# Substitutions in a nanobody against an FGGY family carbohydrate kinase

Target, an FGGY family carbohydrate kinase from Gammaproteobacteria (possibly a single domain): IKGVAVTGHGNGLYLVDEEGHPVRNGIISTDSRAKEYVERWQRSPEFLTDILPKTMQSIWAGQPVALLAWLKDFEPETLQKARYIFMVKDLIRFYLTGEAFLELTDISGTNLINVRDCKYDDELLAWWELDELRDKLPPIQRS

Starting nanobody, numbered sequentially along the chain: DVQLQASGGGSVQAGGSLRLSCVASQNILNIFLMGWYRQVPGSQRERVALISKEGITYAGSVEGRFTISRDNAKNSIYLQMNNLKPEDSAVYYCRAVKDRTYWGQGTQVTVSS

The two are predicted to dock like this:
Amino acid sequence: IKGVAVTGHGNGLYLVDEEGHPVRNGIISTDSRAKEYVERWQRSPEFLTDILPKTMQSIWAGQPVALLAWLKDFEPETLQKARYIFMVKDLIRFYLTGEAFLELTDISGTNLINVRDCKYDDELLAWWELDELRDKLPPIQRS
Amino acid sequence: DVQLQASGGGSVQAGGSLRLSCVASQNILNIFLMGWYRQVPGSQRERVALISKEGITYAGSVEGRFTISRDNAKNSIYLQMNNLKPEDSAVYYCRAVKDRTYWGQGTQVTVSS
Repeated sequence: IKGVAVTGHGNGLYLVDEEGHPVRNGIISTDSRAKEYVERWQRSPEFLTDILPKTMQSIWAGQPVALLAWLKDFEPETLQKARYIFMVKDLIRFYLTGEAFLELTDISGTNLINVRDCKYDDELLAWWELDELRDKLPPIQRS
Repeated sequence: DVQLQASGGGSVQAGGSLRLSCVASQNILNIFLMGWYRQVPGSQRERVALISKEGITYAGSVEGRFTISRDNAKNSIYLQMNNLKPEDSAVYYCRAVKDRTYWGQGTQVTVSS
């Protein structure tokens, strides 16, 4: 199958190893485990001045940015094993096609990219303290 | 800003014990999570133990041997390290997460065979 386009809710978090096997169960977008990260980030003065202009959106606990921060602290071994970080549609597309990429409109809602530039932003990832995961984030493609 | 002062490192024979202390410059009731990490030269820091309102978690390699604890009155956390092994040798760092991550200066732990 070539050129399969997959649409739907783009949040949640799914991690696979180099061979495409899940390293843990997926985390769904209604998960609230990362709520403390959201609350603390939102109270930071830098969120309004430095982050929001890049992401153009609020933060909430089920977003990949928050779930990855939780995993970094509470399940770091899981992130070490992971080769690719996906949302559900990207995972399905990966299994169907063998290609690892993230679709722009889905990843735009994750707080992981500079929405104004439609690209990963090293300063943004560093502020989230997620810059070490950059190599696990697939290239961004437009559909 | 949160300042963290770690202490209690030292040299010990395998099987021995040490207790690390970390004193925070602010009321630790206002700190989301605190913990201990360790680093050997040339490697990334690895999590050893965390304490937060969600509970306590340990690295698998130290489970059953290390215990993290908190004393709110002294604005401190501790790491009791029992049955130490040579592979536990590292610089140990205290971490606190409030508005962002803060690190203390390290304290060296050396375990000889």

Every structure and binding effect here is computed, not measured.

## 1. Position 32

Changing binder Phe32 to Asn in CDR1 greatly reduces predicted binding. The phenyl ring lies against Glu36, Tyr37 and Arg40 on a target helix, while the variant cannot be placed reliably. Small, polar Asn probably fails to replace that broad nonpolar surface. The starting design remains the baseline.

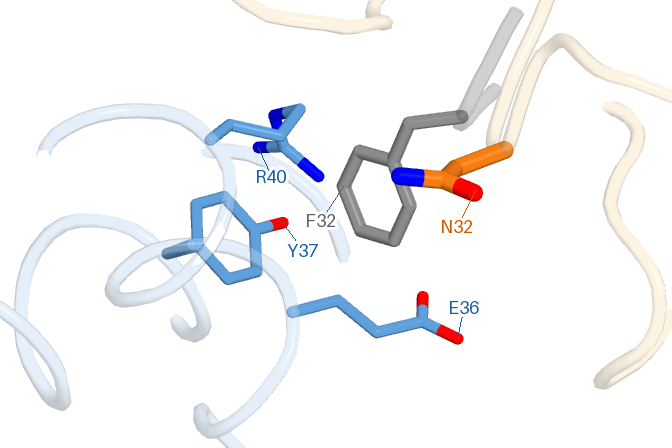
Phe32 to Asn beside target Glu36, Tyr37 and Arg40, with the old side chain gray, the new one orange and target residues blue. Dashes in these pictures mark polar contacts in a single prediction; the discussion ignores those that don't recur across predictions.

## 2. Positions 33 and 53

This step combines Leu33 to His in CDR1 with Lys53 to Tyr in CDR2, and the predicted effect is strongly negative. Leu33 only grazes target Tyr37 and Asp73, as Lys53 does target Glu36. Such light contacts do not explain why the variant has no dependable binding mode. Neither substitution is kept.

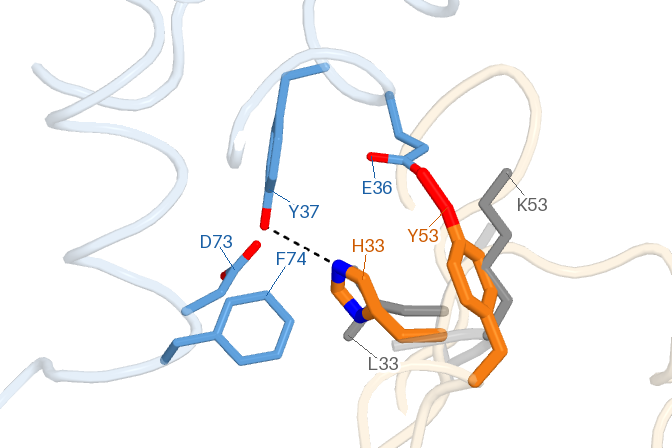
Leu33 to His and Lys53 to Tyr, with target Glu36, Tyr37, Asp73 and Phe74.

## 3. Positions 53 and 95

With Lys53 to His and, in CDR3, Arg95 to Pro, predicted binding is sharply reduced. No trustworthy complex emerges. Proline removes the salt bridge from Arg95 to target Asp73 and may distort the backbone, which looks more costly than altering Lys53's faint contact with target Glu36. The step does not separate the two, and both are dropped.

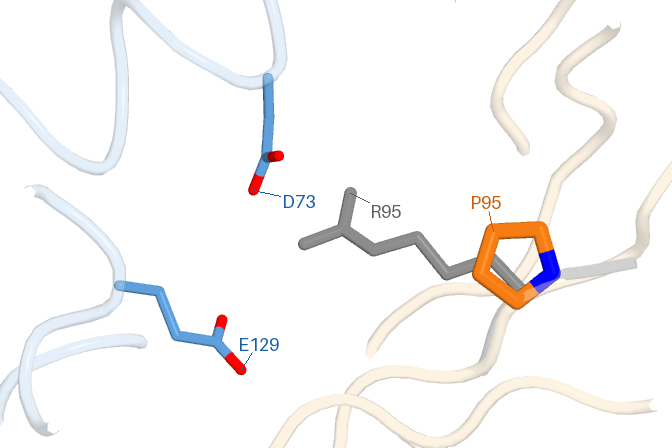
Arg95 to Pro near target Asp73 and Glu129, with the variant laid onto the baseline pose.

## 4. Positions 33 and 101

Leu33 to Tyr, together with Thr101 to Arg in CDR3, has a large negative predicted effect. Thr101 hydrogen-bonds to target Glu129 through both backbone and side chain. Arg might seem a good partner for that acid, but the variant's placement is uncertain. Its length, or the added bulk at 33, may not fit. The baseline stands.

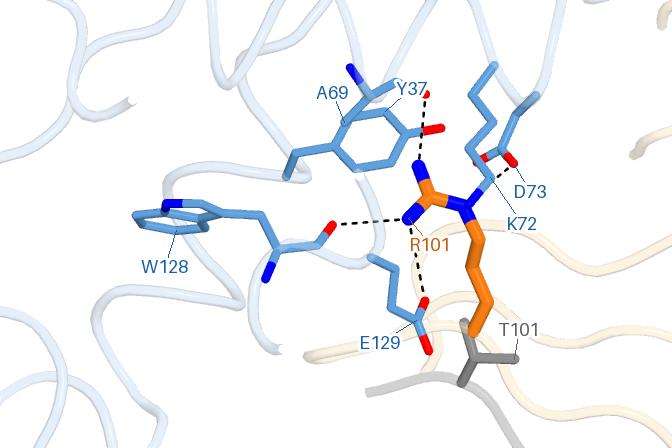
Thr101 to Arg, with target Tyr37, Ala69, Lys72, Asp73, Trp128 and Glu129.

## 5. Positions 95 and 101

Predicted binding is heavily reduced by Arg95 to Phe and Thr101 to Ile. The substitutions remove the charge that pairs with target Asp73 and the hydroxyl that bonds to target Glu129. Offering hydrophobic groups to these acids plausibly explains why the variant finds no convincing position. Both are discarded.

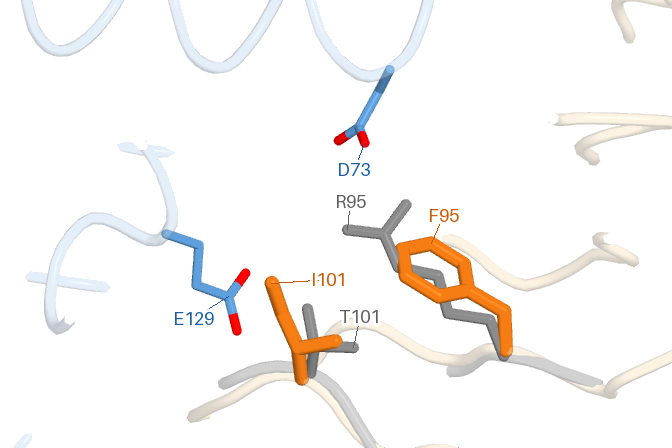
Thr101 to Ile and Arg95 to Phe near target Asp73 and Glu129, with the variant laid onto the baseline pose.

## 6. Position 55

Gly55 to Gln in CDR2 improves predicted binding. Glycine makes no lasting contact, whereas glutamine rests against target Phe74 and hydrogen-bonds to target Trp70 and the backbone of target Arg33. Its length and neutral amide appear to suit this partly aromatic, partly polar site.

Nearby, binder Ser52 and the Lys53 backbone gain hydrogen bonds to target Glu36, and binder Glu54 forms a salt bridge with target Lys35. Although Thr101 loses its bonds to target Glu129, the variant becomes the baseline.

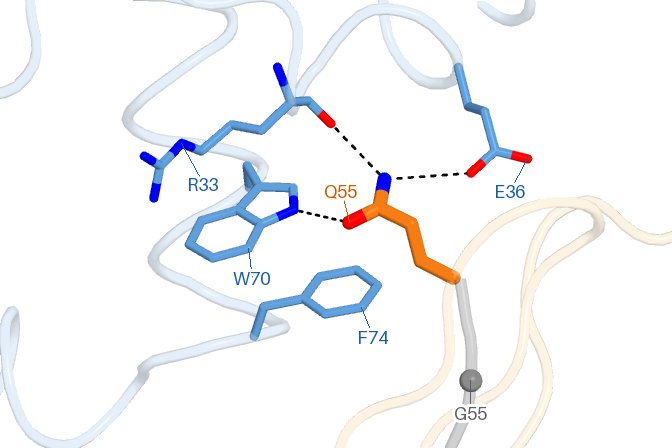
Gly55 to Gln, with target Arg33, Glu36, Trp70 and Phe74.

## 7. Positions 52 and 57

The predicted effect of Ser52 to Thr and Thr57 to Val, both in CDR2, is positive. Thr52 preserves the hydrogen bond to target Glu36. Val57 still meets target Phe74, with a methyl replacing the hydroxyl, which may better suit the ring.

Binder Thr101 regains its bonds to target Glu129, while Leu33 loses contact with target Asp73 and Phe74, and framework Arg47 loses its salt bridge to target Glu77. Neither substitution can be credited alone, and both enter the baseline.

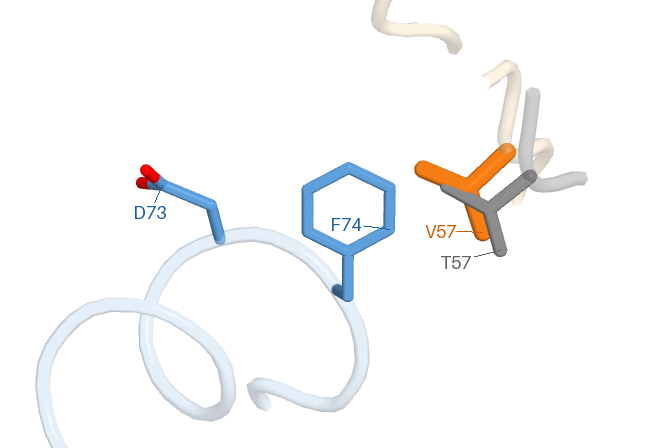
Thr57 to Val, with target Asp73 and Phe74.

## 8. Positions 52 and 97

Pairing Thr52 to Val with Val97 to Ile in CDR3 leaves predicted binding much reduced. Lacking a hydroxyl, Val52 gives up the bond to target Glu36 and leans on target Phe74. Binder Lys53 and Glu54 also lose their polar links to target Glu36 and Lys35.

Ile97 sits against target Arg40, which Val97 merely brushes, and binder Arg95 gains a salt bridge to target Glu129. These gains apparently fail to offset the CDR2 changes, and the pair is set aside.

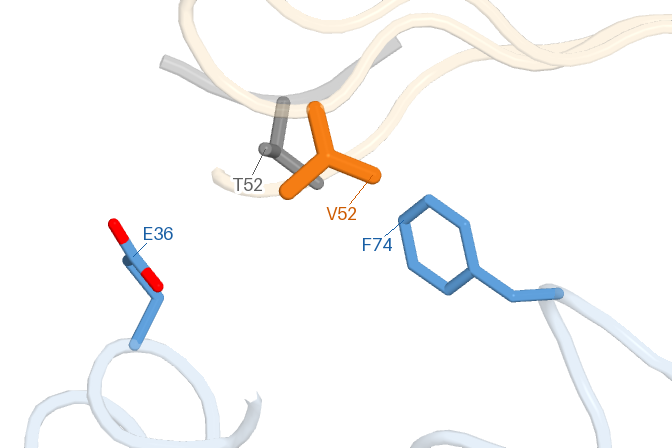
Thr52 to Val, with target Glu36 and Phe74.

## 9. Positions 32 and 55

Phe32 to Ile with Gln55 to Arg gives a strongly negative predicted effect. The model cannot settle on a complex. Ile lacks the flat ring that covers target Glu36, Tyr37 and Arg40, and Arg replaces the amide that bonds to target Arg33, Glu36 and Trp70 in the baseline. Either loss could be responsible, and neither substitution is retained.

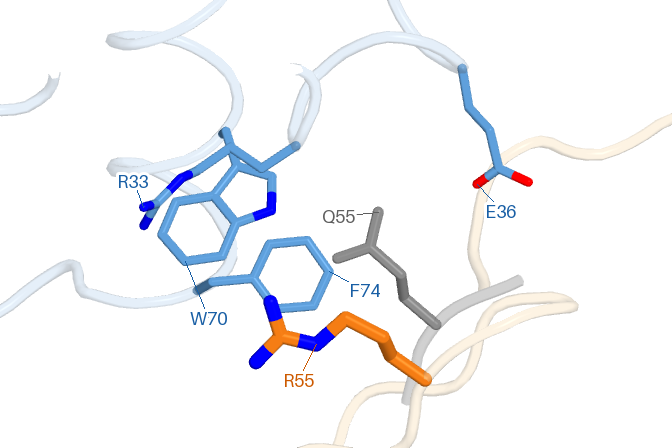
Gln55 to Arg, with target Arg33, Glu36, Trp70 and Phe74.

## 10. Positions 50 and 57

When CDR2 takes Leu50 to His and Val57 to Met, predicted binding is greatly reduced. Leu50 normally lies against target Asp73 and Val57 against target Phe74, but the variant has no reliable orientation. A polar ring and a longer, flexible chain may fit this patch less snugly. The baseline is unaltered.

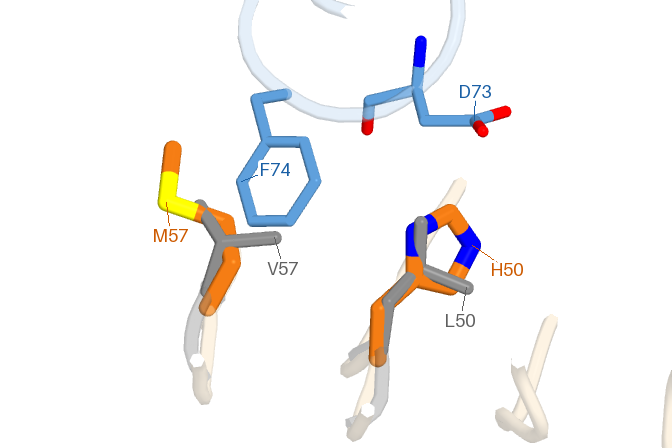
Val57 to Met and Leu50 to His, with target Asp73 and Phe74.

## 11. Position 55

On its own, Gln55 to Leu reduces predicted binding by a wide margin. Leucine cannot make the hydrogen bonds to target Arg33, Glu36 and Trp70, and it scarcely reaches target Phe74. Binder residues 52 to 54 lose polar contacts too, and renewed contacts from Leu33 and Arg47 do not compensate. Hydrophobicity alone seems insufficient here, so Gln55 stays.

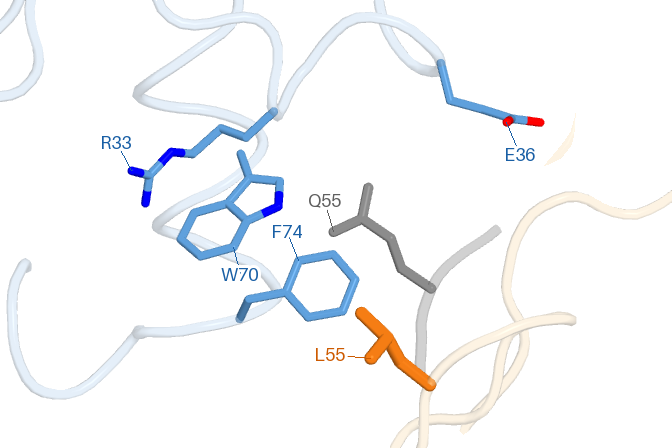
Gln55 to Leu, with target Arg33, Glu36, Trp70 and Phe74.

## 12. Position 57

For Val57 to Tyr, the predicted effect is negative. Tyrosine contacts target Phe74 just as valine does, and binder Leu33 and Arg47 now touch that ring as well. The contacts do not explain the decline, though the site may prefer a compact side chain. Val57 is kept.

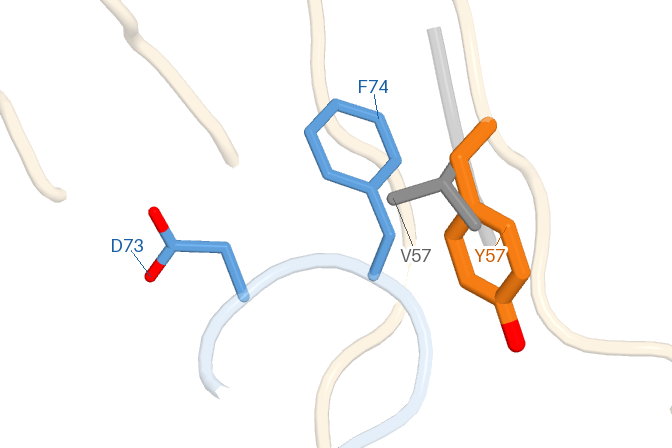
Val57 to Tyr, with target Asp73 and Phe74.

## 13. Positions 52 and 101

Thr52 to Phe plus Thr101 to Tyr severely reduces predicted binding. Large rings replace the small side chains that hydrogen-bond to target Glu36 and Glu129, and no credible arrangement is found. Crowding or lost bonds at either site could account for this. Both threonines remain.

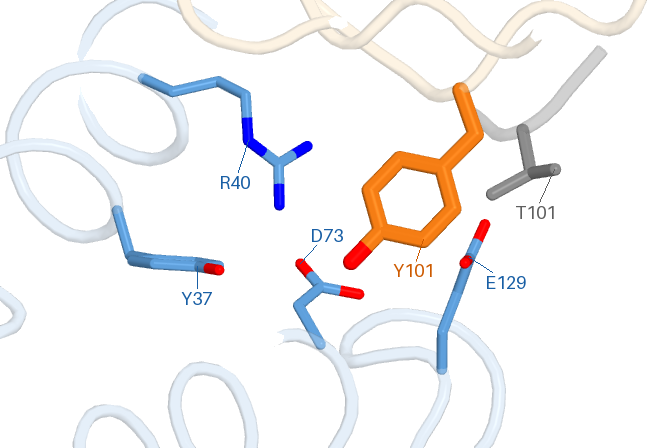
Thr101 to Tyr, with target Tyr37, Arg40, Asp73 and Glu129.

## 14. Positions 50 and 98

Predicted binding is reduced with Leu50 to Phe and, in CDR3, Lys98 to Trp. Phe50 touches target Phe74 as well as Asp73, but Trp98 only skims target Arg40, losing the backbone hydrogen bond that Lys98 makes there.

Binder Val97 closes on target Arg40 and Arg100 pairs with target Glu46, while Lys53, Glu54 and Gln55 each lose a polar contact. The losses may outweigh the gains, and the variant is not adopted.

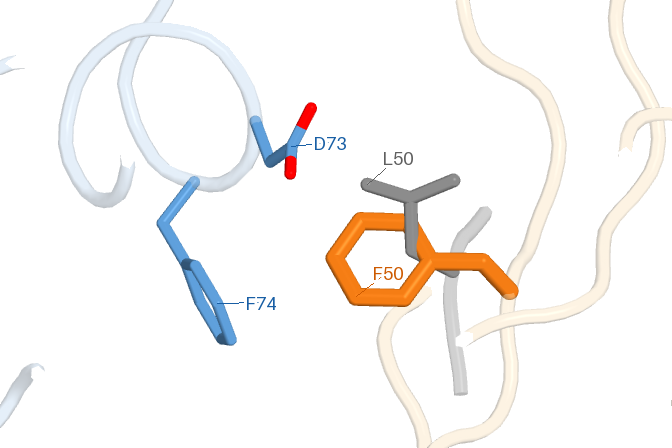
Leu50 to Phe, with target Asp73 and Phe74.

## 15. Positions 52 and 55

Thr52 to Ser alongside Gln55 to Glu has a strongly negative predicted effect. Ser52 holds no stable contact, Glu55 retains only the packing against target Phe74, and binder Lys53 and Glu54 lose their polar links.

Since Ser52 works beside Gln55 in step 6, glutamate is the likelier cause. It cannot donate the amide's hydrogen bonds and brings negative charge near target Glu36. The baseline holds.

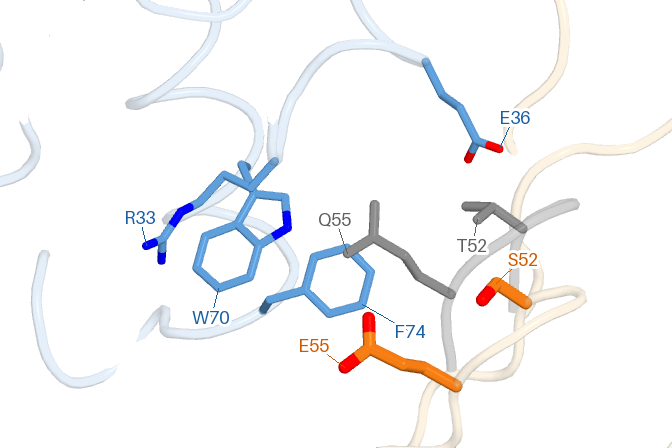
Gln55 to Glu and Thr52 to Ser, with target Arg33, Glu36, Trp70 and Phe74.

## 16. Positions 33 and 50

After Leu33 to Ile and Leu50 to Trp, predicted binding is drastically reduced. Leu33 lies lightly against target Tyr37 and Asp73, and Leu50 rests on that same Asp73. The variant's position is unresolved, perhaps because the indole is too bulky, although the altered branching at 33 may contribute. Both leucines stay.

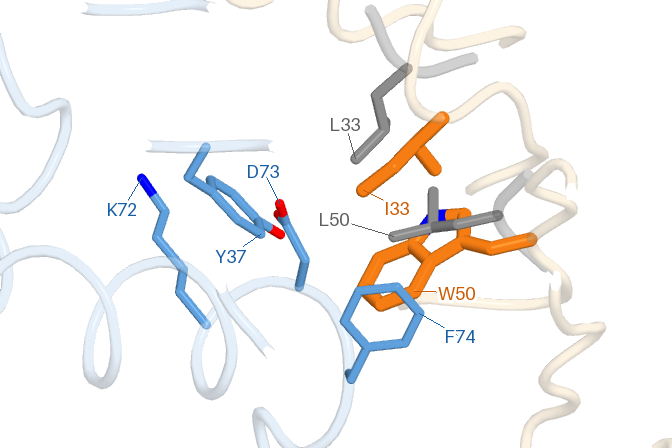
Leu33 to Ile and Leu50 to Trp, with target Tyr37, Lys72, Asp73 and Phe74.

## 17. Positions 97 and 98

Val97 to Trp with Lys98 to Glu improves predicted binding. Valine hardly reaches target Arg40 and Glu129, whereas the indole spreads across target Tyr37, Arg40 and Trp41. Glu98 only grazes Arg40 and loses the backbone bond to it. The new aromatic packing is the likelier benefit, but it is not tested alone.

Binder Asn30 gains a backbone bond to target Arg40, and Leu33 settles against target Asp73 and Phe74. Residues 52 to 54 lose polar contacts with target Glu36 and Lys35, so these appear dispensable in this setting. Both substitutions are carried forward.

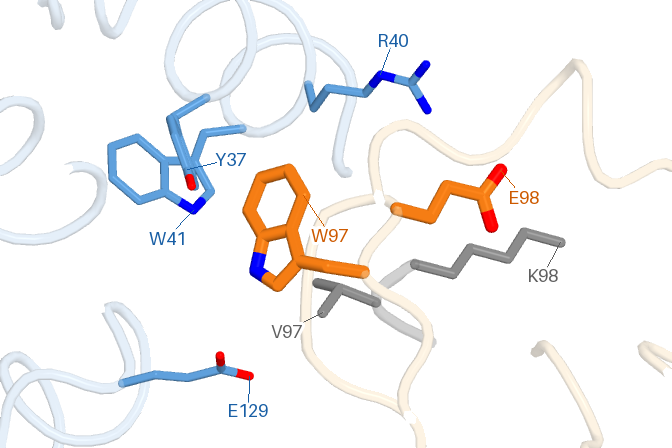
Val97 to Trp and Lys98 to Glu, with target Tyr37, Arg40, Trp41 and Glu129.

## The resulting design

The step 17 variant is the best overall, with a confidently modelled interface and greatly improved predicted binding over the start. It carries Ser52 to Thr, Gly55 to Gln, Thr57 to Val, Val97 to Trp and Lys98 to Glu.

Final sequence: DVQLQASGGGSVQAGGSLRLSCVASQNILNIFLMGWYRQVPGSQRERVALITKEQIVYAGSVEGRFTISRDNAKNSIYLQMNNLKPEDSAVYYCRAWEDRTYWGQGTQVTVSS

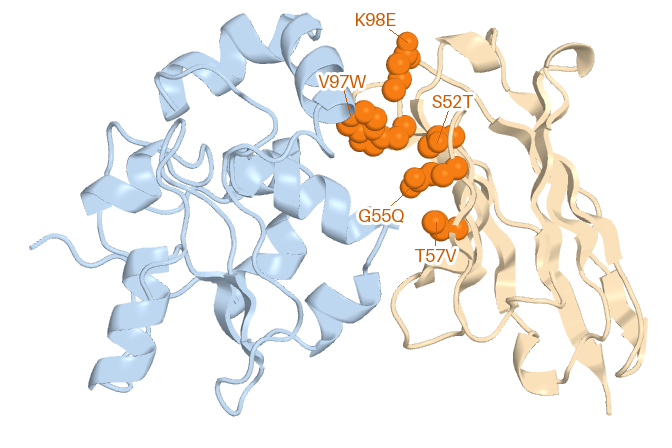
The final complex, with the target pale blue, the binder pale orange and side chains that differ from the start as orange spheres.

## What this target wants

The predictions favor aromatic side chains against the target helix spanning Glu36 to Trp41, supplied by binder Phe32 and Trp97. Around target Asp73 and Phe74, they favor small to medium, largely nonpolar residues: binder Leu33, Leu50, Thr52 and Val57. Glutamine is the preferred residue tried at 55, although in the final model it only lies against target Phe74, without its earlier hydrogen bonds.

The target's acids take charged or polar partners. Binder Arg95 pairs with Asp73, Arg47 with Glu77 and Arg100 with Glu46, while Thr101 hydrogen-bonds to Glu129. Binder Asp99 and Arg100 also bond to target Ser44.

The clearest changes to avoid, each tested alone, are Asn at 32, Leu at 55 and Tyr at 57. On the weaker evidence of paired substitutions, the predictions also disfavor rings at 33, 50 and 52, charge at 55, and replacing Arg95 or Thr101.